Tuning a nanobody against the toxin RelE

The target is the addiction module toxin RelE from Methylobacteriaceae.

Target sequence: MAKPLQTVVETGVYVTRCDTLGLTAQERIGIVDQVAGNPGAGDLVRGSGGVRKVRYGGSGGYRIMVAYFGPDVPTYLLSILSKGQQANFTDAQIKVMHGLTKDLKAWWSKTLKEG

Starting nanobody, numbered sequentially rather than by an antibody scheme: EVQLVESGGGLVQPGGSLTLSCAASGFTFGDFVMAWYRQAPGKKRELVAAIYLSGRTFYMDSVKGRFTISRDNAKNSVYLQMNSLRAEDTAVYYCAREILGGPYEGSWGQGTLVTVSS

Co-folded model of the target and the binder:
């Protein structure tokens, strides 16, 4: 039996950033495929509640901010950093990330109970 | 075209109050975490407060209890109520779409100046 596919959700922030950075359709599909195949990859942002920095396109490529909460919850593409942008976050930014991951988990838990 | 237009700044005495407003257009407003940032002369632009899609709020310790962020999705607007203002609150205030790790690249409004002075 084939492994269940991980659902990947592109947030409005992520889509807007992709548009601004000029990502091609091929690049966007490639990112989704990579994340869906290995959603727990990348370096954890400590204190964020599950946000990971995932590389796409090698050392000169993009960094995707991915929220992975396990196989029973969709994996969320939260943002994308420009090529060469440092992915160093202040304590305040990490707290904002943590608030967002809490909301996503709570939303999904409510959706499962209702559906 | 994304537009964020701040207003409501002014000169106020210590202990005073101001309400800042931000009118947004060119994007689906209700899909974004919205934030206020500020930049004092000679300092880096810093996060002040954020409001999530759920209505949950986040405040930096320096303003917690004094500032209140709110949003009106029907009017594509975000607000910052500032009470008990202090000299250190003097800055240009900007609203922004929060994009995890910073505001939307390349899309700052002109901001609105708040001056707190005796």
């Amino acid at each position: 039996m084939a492994k269940p596919l991980q659902t990947v959700v592109e947030t409005g922030v992520y889509v807007t950033r992709c548009d601004t950075l000029g990502l091609t359709a091929q690049e966007r599909i490639g990112i989704v495929d990579q994340v869906a195949g290995n959603p727990g990859a990348g370096d954890l942002v400590r204190g964020s509640g599950g946000v990971r920095k995932v590389r796409y396109g090698g050392s000169g490529g993009y960094r995707i901010m991915v929220a992975y909460f396990g196989p029973d919850v969709p994996t969320y593409l939260l943002s994308i950093l420009s090529k060469g942008q440092q992915a160093n976050f202040t304590d305040a930014q990490i707290k904002v990330m943590h608030g967002l991951t809490k909301d996503l988990k709570a939303w999904w838990s409510k959706t499962l109970k209702e559906g | 075209e994304v537009q964020l237009v701040e207003s409501g700044g002014g000169l106020v005495q210590p202990g005073g109050s101001l309400t800042l407003s931000c009118a947004a257009s060119g994007f689906t407003f209700g899909d974004f975490v919205m934030a206020w940032y500020r930049q004092a002369p000679g300092k880096k632009r810093e996060l002040v407060a954020a409001i999530y899609l759920s209505g949950r709020t986040f405040y930096m310790d320096s303003v917690k209890g004094r500032f209140t962020i709110s949003r009106d999705n029907a009017k594509n607007s975000v607000y910052l109520q500032m009470n008990s203002l202090r000299a250190e609150d003097t800055a240009v205030y900007y609203c922004a779409r929060e994009i995890l790790g910073g505001p939307y690249e390349g899309s700052w409004g002109q901001g609105t100046l708040v001056t707190v002075s005796s």

All structures and binding effects described here are computed predictions, not laboratory measurements.

The first mutant is Glu105Tyr, in the nanobody's CDR3 loop, where the glutamate forms a salt bridge with RelE's Arg17. Predicted binding is weaker, so the starting design remains the template, the best design so far and the basis for the next substitution. The mutant has no reliable modelled position, but losing the negative charge opposite Arg17 is a likely cause.

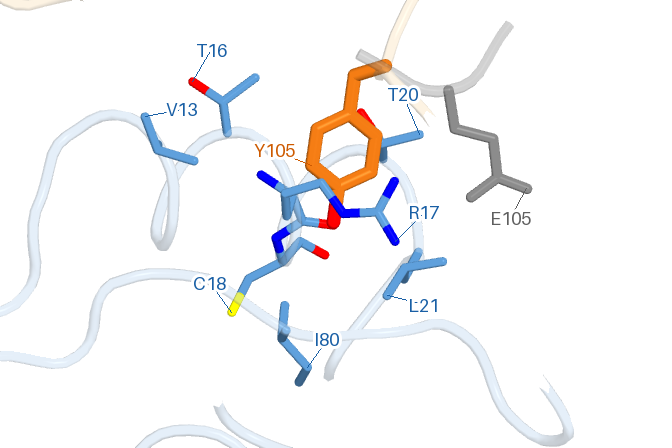
Glu105Tyr overlaid on the template's pose near RelE's Arg17, with the old side chain gray, the new one orange and target residues blue. Dashes in these pictures mark polar contacts in a single prediction; only those that persist from model to model count as bonds in the text.

Gly101His adds a side chain to a CDR3 residue that only grazes RelE's Phe89. This is expected to reduce affinity. How the mutant sits is uncertain; the loop may need glycine's small size or backbone freedom.

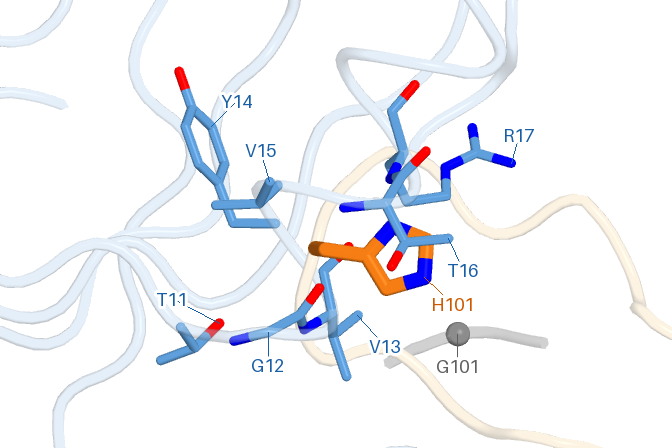
Gly101His overlaid on the template's pose, with RelE's Val13, Tyr14 and Arg17.

In CDR2, Tyr52Phe removes a hydroxyl group. The tyrosine lies against Val96, Gly99 and Leu100 on a RelE helix and hydrogen bonds to the backbone of Val96. Predicted binding is stronger, and this mutant becomes the template. Phenylalanine gives up the hydrogen bond but keeps the packing. The nanobody's Val33 now meets RelE's Val96 and Leu100, and the nanobody's own Leu100 also reaches Val96. A purely nonpolar ring probably settles better on this greasy patch, where burying a hydroxyl may cost more than its bond repays.

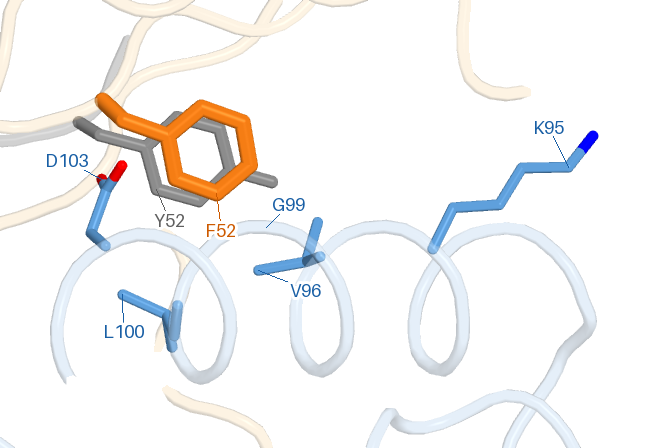
Tyr52Phe beside RelE's Val96, Gly99 and Leu100.

Arg56Tyr replaces a CDR2 arginine that forms a salt bridge with RelE's Asp103 and rests against Lys102, another positive residue. The substitution is expected to reduce affinity sharply. No dependable structure emerges, but the result suggests that attraction to Asp103 outweighs any repulsion from Lys102.

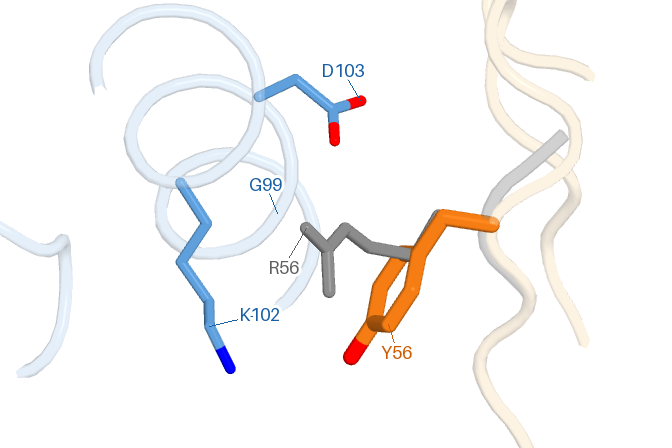
Arg56Tyr overlaid on the template's pose, with RelE's Lys102 and Asp103.

Phe52His changes the ring covering RelE's Val96, Gly99 and Leu100. Predicted binding is much weaker, and the nanobody cannot be placed with confidence. Histidine is aromatic too, but probably too polar for this surface.

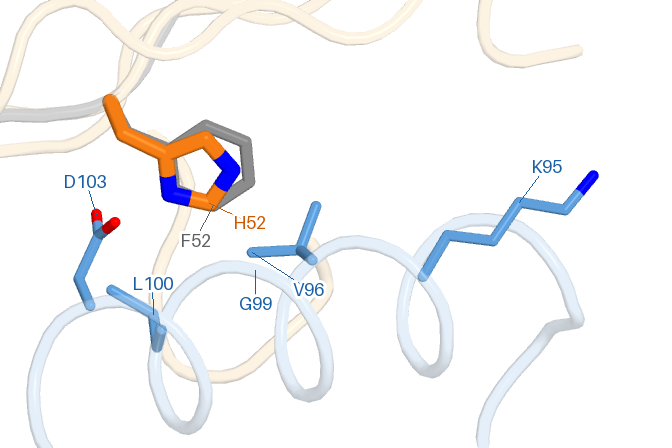
Phe52His overlaid on the template's pose, with RelE's Val96, Gly99 and Leu100.

Glu98Met puts a nonpolar side chain in place of a CDR3 glutamate that leans on RelE's Val96. Predicted affinity falls steeply, with no trustworthy arrangement to inspect. The contacts do not explain this, since methionine would seem a natural neighbor for valine.

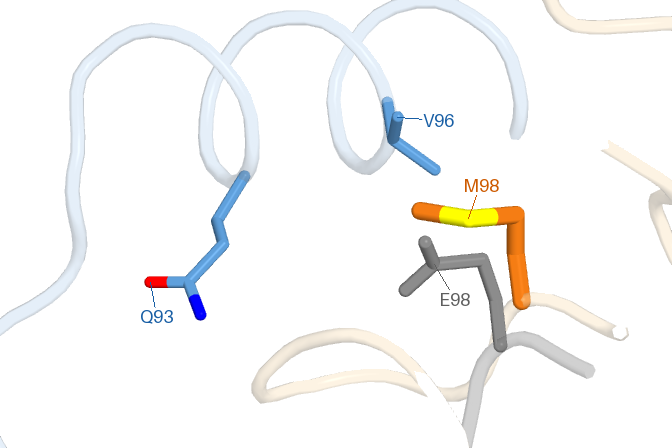
Glu98Met near RelE's Gln93 and Val96.

Tyr104Lys alters a CDR3 residue that has no consistent contact with the target. It is expected to enhance affinity greatly, and it joins Phe52 in the template. The lysine only brushes RelE's Gln86, while elsewhere the nanobody's Phe32 gains packing against the target's Thr16, and its Arg56 against Asp103. So light a local contact hardly accounts for the gain, which may come indirectly from a change in how the loop sits.

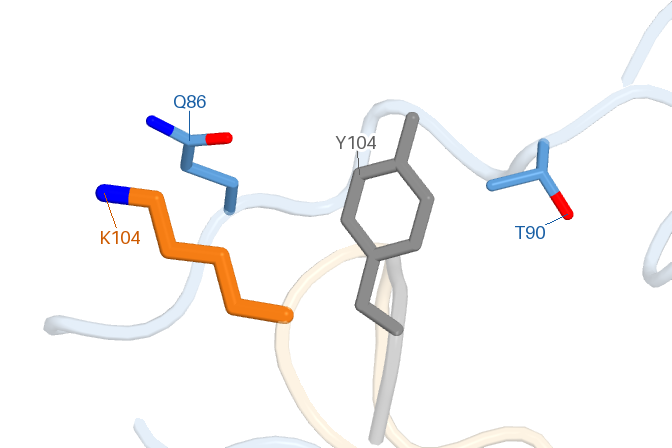
Tyr104Lys near RelE's Gln86 and Thr90.

Arg56His exchanges the arginine that now lies against both Lys102 and Asp103 of RelE, with a salt bridge to the latter. Predicted binding is much weaker. Histidine touches the target's Gly99 and Asp103 and hydrogen bonds to the aspartate, but the salt bridge is gone. As with tyrosine, a largely neutral ring seems a poor substitute for a long, positive side chain.

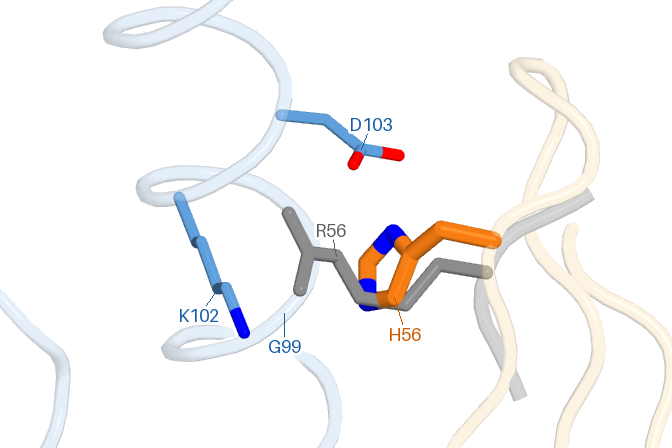
Arg56His with RelE's Gly99, Lys102 and Asp103.

Pro103Ser replaces a CDR3 proline resting on RelE's Gln86 and Asn88. Predicted affinity is essentially unchanged, and the template keeps proline. The serine's backbone hydrogen bonds to the backbone of Asn88, which may offset the lost packing.

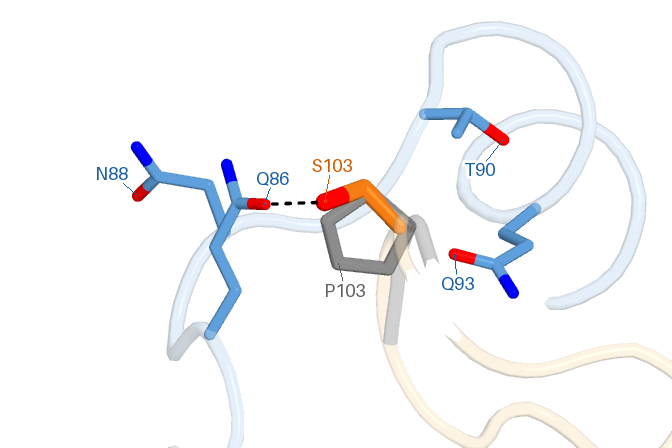
Pro103Ser beside RelE's Gln86 and Asn88.

Pro103Tyr brings an aromatic ring to the same spot against RelE's Gln86 and Asn88. This time predicted binding is weaker. Tyrosine keeps contact with Gln86 but loses Asn88. Proline and serine both engage that asparagine, so a compact residue may let the two loops approach more closely.

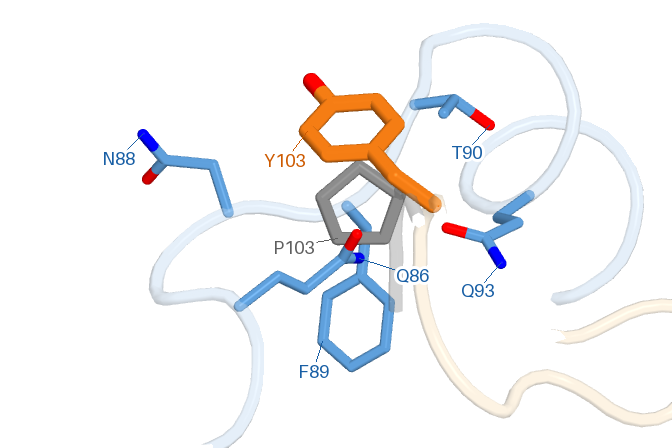
Pro103Tyr with RelE's Gln86, Asn88 and Phe89.

Phe52Arg trades the ring on RelE's Val96, Gly99 and Leu100 for a long, charged side chain. A large reduction in affinity is expected. The mutant's placement is unresolved, but burying a charge on this nonpolar patch is likely to be costly.

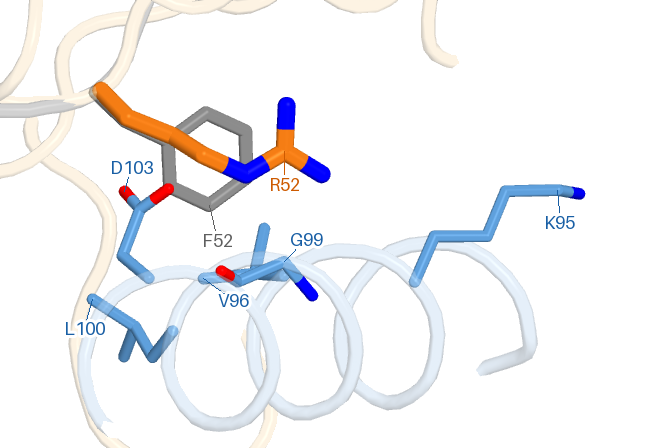
Phe52Arg overlaid on the template's pose, with RelE's Val96, Leu100 and Asp103.

Phe52Leu offers the same patch a side chain that is nonpolar but not aromatic. Predicted binding is again much weaker. Leucine reaches only RelE's Gly99, and the nanobody shifts. Its Leu47 and Phe58 gain contacts, but its Val33 leaves the target's Val96 and Leu100, and its Tyr37 leaves Ala92. Hydrophobicity alone appears insufficient without the breadth of a flat ring.

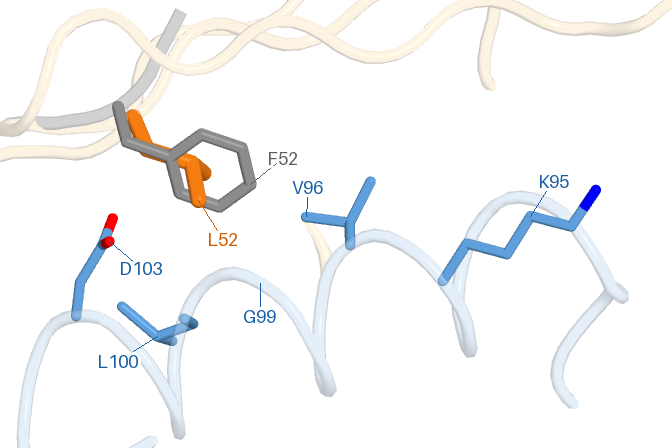
Phe52Leu beside RelE's Val96, Gly99 and Leu100.

Glu105Gly removes the side chain that pairs with RelE's Arg17 and, in this template, hydrogen bonds to Gln85. It is expected to reduce affinity. Glycine makes neither interaction and only skims the target's Gln93. With both a large and a tiny neutral replacement faring worse, the carboxylate is probably what counts.

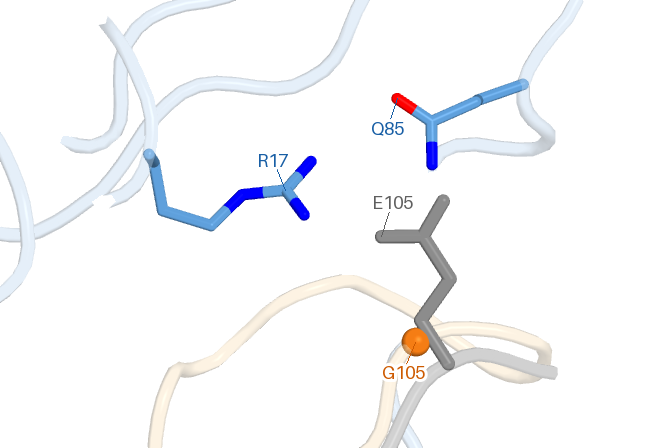
Glu105Gly with RelE's Arg17 and Gln85.

Ile99Trp enlarges a CDR3 residue whose backbone hydrogen bonds to RelE's Ser79, on a strand. Predicted binding is far weaker. Tryptophan lies against the target's Arg17, but the backbone bond disappears. Its bulk plausibly holds this part of the loop away from the strand.

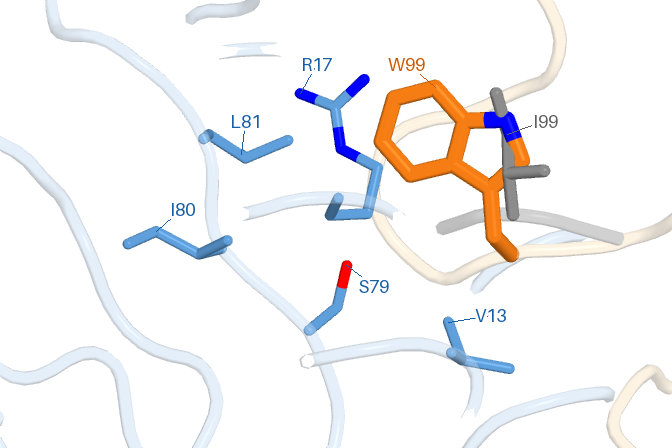
Ile99Trp near RelE's Arg17, Ser79 and Leu81.

In CDR1, Phe32Pro replaces a ring that sits on Val13 and Thr16 of a helix near RelE's N terminus. The expected loss of affinity is large. Proline touches the target's Leu100 instead, and the nanobody moves, gaining some contacts while its Val33 and Glu98 lose RelE's Val96 and its Tyr37 loses Ala92. The ring may help set the binding orientation, and proline could also distort the loop.

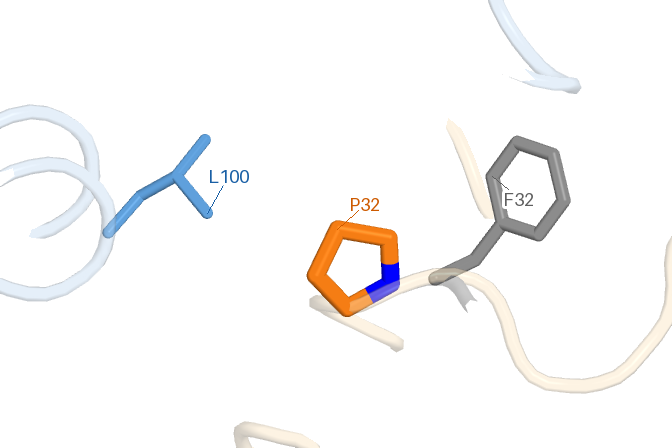
Phe32Pro near RelE's Leu100, with the template overlaid on the mutant's pose.

Leu100Gly removes a CDR3 side chain nestled among RelE's Ser79, Gln93, Val96 and Met97, at a position whose backbone also hydrogen bonds to Ser79. Predicted binding is much weaker, and no convincing complex is modelled. Glycine would presumably leave that space empty and loosen the loop.

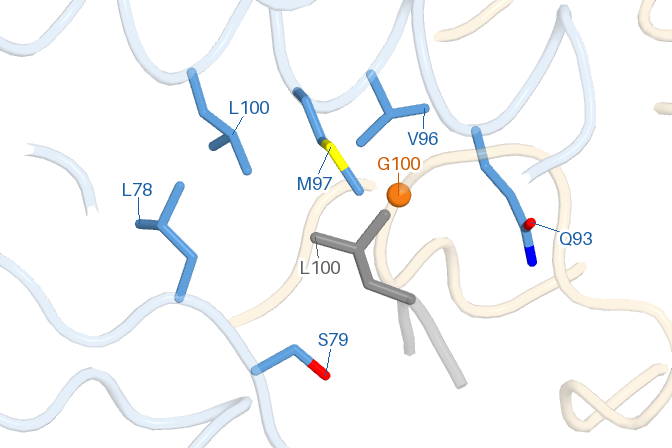
The nanobody's Leu100Gly overlaid on the template's pose, with RelE's Ser79, Val96 and Met97.

Leu100Gln gives those same RelE neighbors a polar side chain of roughly leucine's size. It too is expected to reduce affinity greatly, and its geometry is uncertain. Together with glycine, it suggests that this site needs nonpolar character as well as volume.

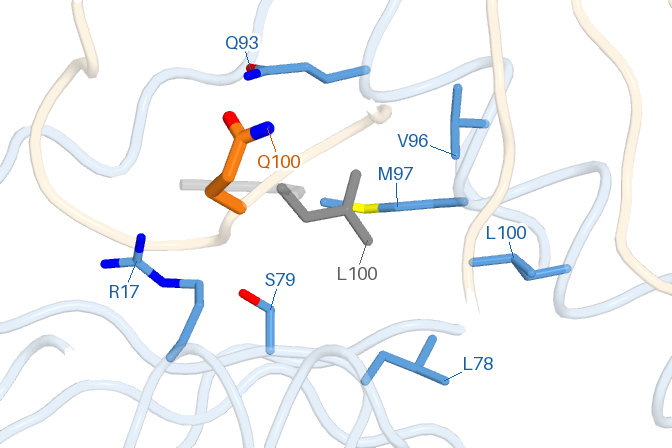
The nanobody's Leu100Gln overlaid on the template's pose, with RelE's Leu78, Val96 and Met97.

Phe32Met swaps the ring on RelE's Val13 and Thr16 for a flexible, nonpolar chain. Predicted binding is weaker, though the loss is smaller than with proline. Methionine meets the target's Thr11 and Leu100, and the nanobody changes position: its Phe58 gains RelE's Ala92 and Val96, which its Tyr37 and Val33 respectively lose. Methionine may supply some of the ring's hydrophobic bulk without the shape that holds the orientation.

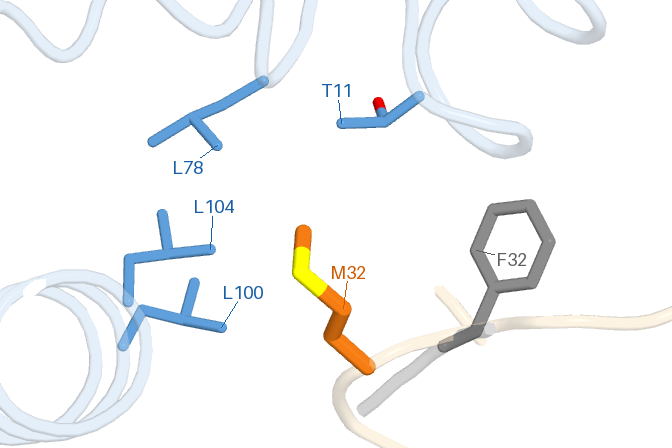
Phe32Met near RelE's Thr11 and Leu100, with the template overlaid on the mutant's pose.

Phe52Asn places a small amide where the ring covers RelE's Val96, Gly99 and Leu100. Predicted affinity drops sharply, with no well-defined binding position. Asparagine probably lacks both the breadth and the nonpolar surface this patch favors.

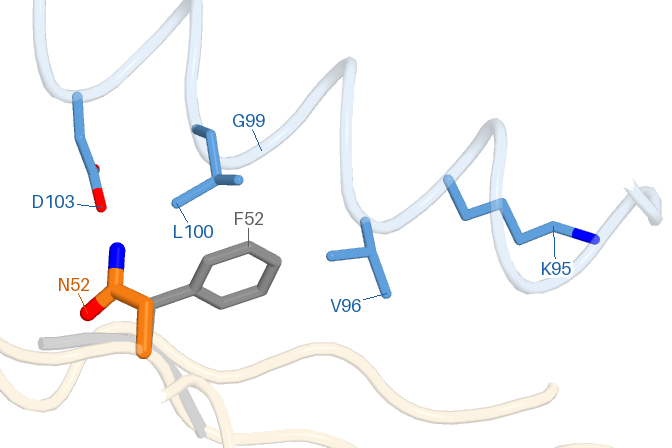
Phe52Asn overlaid on the template's pose, with RelE's Val96, Gly99 and Leu100.

The best design overall carries Tyr52Phe and Tyr104Lys. Its predicted binding is much stronger than that of the starting nanobody, and its interface is modelled with moderate confidence.

Final sequence: EVQLVESGGGLVQPGGSLTLSCAASGFTFGDFVMAWYRQAPGKKRELVAAIFLSGRTFYMDSVKGRFTISRDNAKNSVYLQMNSLRAEDTAVYYCAREILGGPKEGSWGQGTLVTVSS

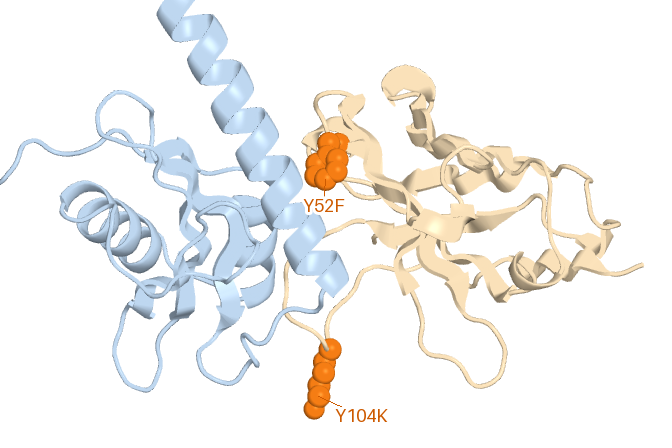
The final complex, with RelE pale blue, the nanobody pale orange, and its Phe52 and Lys104 side chains as orange spheres.

The predictions favor a binder that covers the nonpolar face of RelE's helix around Val96 with well-fitted hydrophobic side chains. At binder position 52, phenylalanine does best and tyrosine comes next, while smaller or charged replacements do far worse. Binder position 100 favors leucine against the target's Val96 and Met97, and position 32 favors phenylalanine against Val13 and Thr16.

Around that core, the predictions favor complementary charges: the binder's Arg56 for RelE's Asp103, and its Glu105 for Arg17. In CDR3, they favor keeping Ile99, with its backbone bond to the target's Ser79, and a compact proline or serine at 103. Glu98, Gly101 and Lys104 are each preferred over the one alternative examined, for reasons the contacts leave open. The changes to avoid are shrinking the hydrophobic anchors or making them polar, neutralizing either salt bridge, and adding bulky rings at binder positions 99, 101 or 103.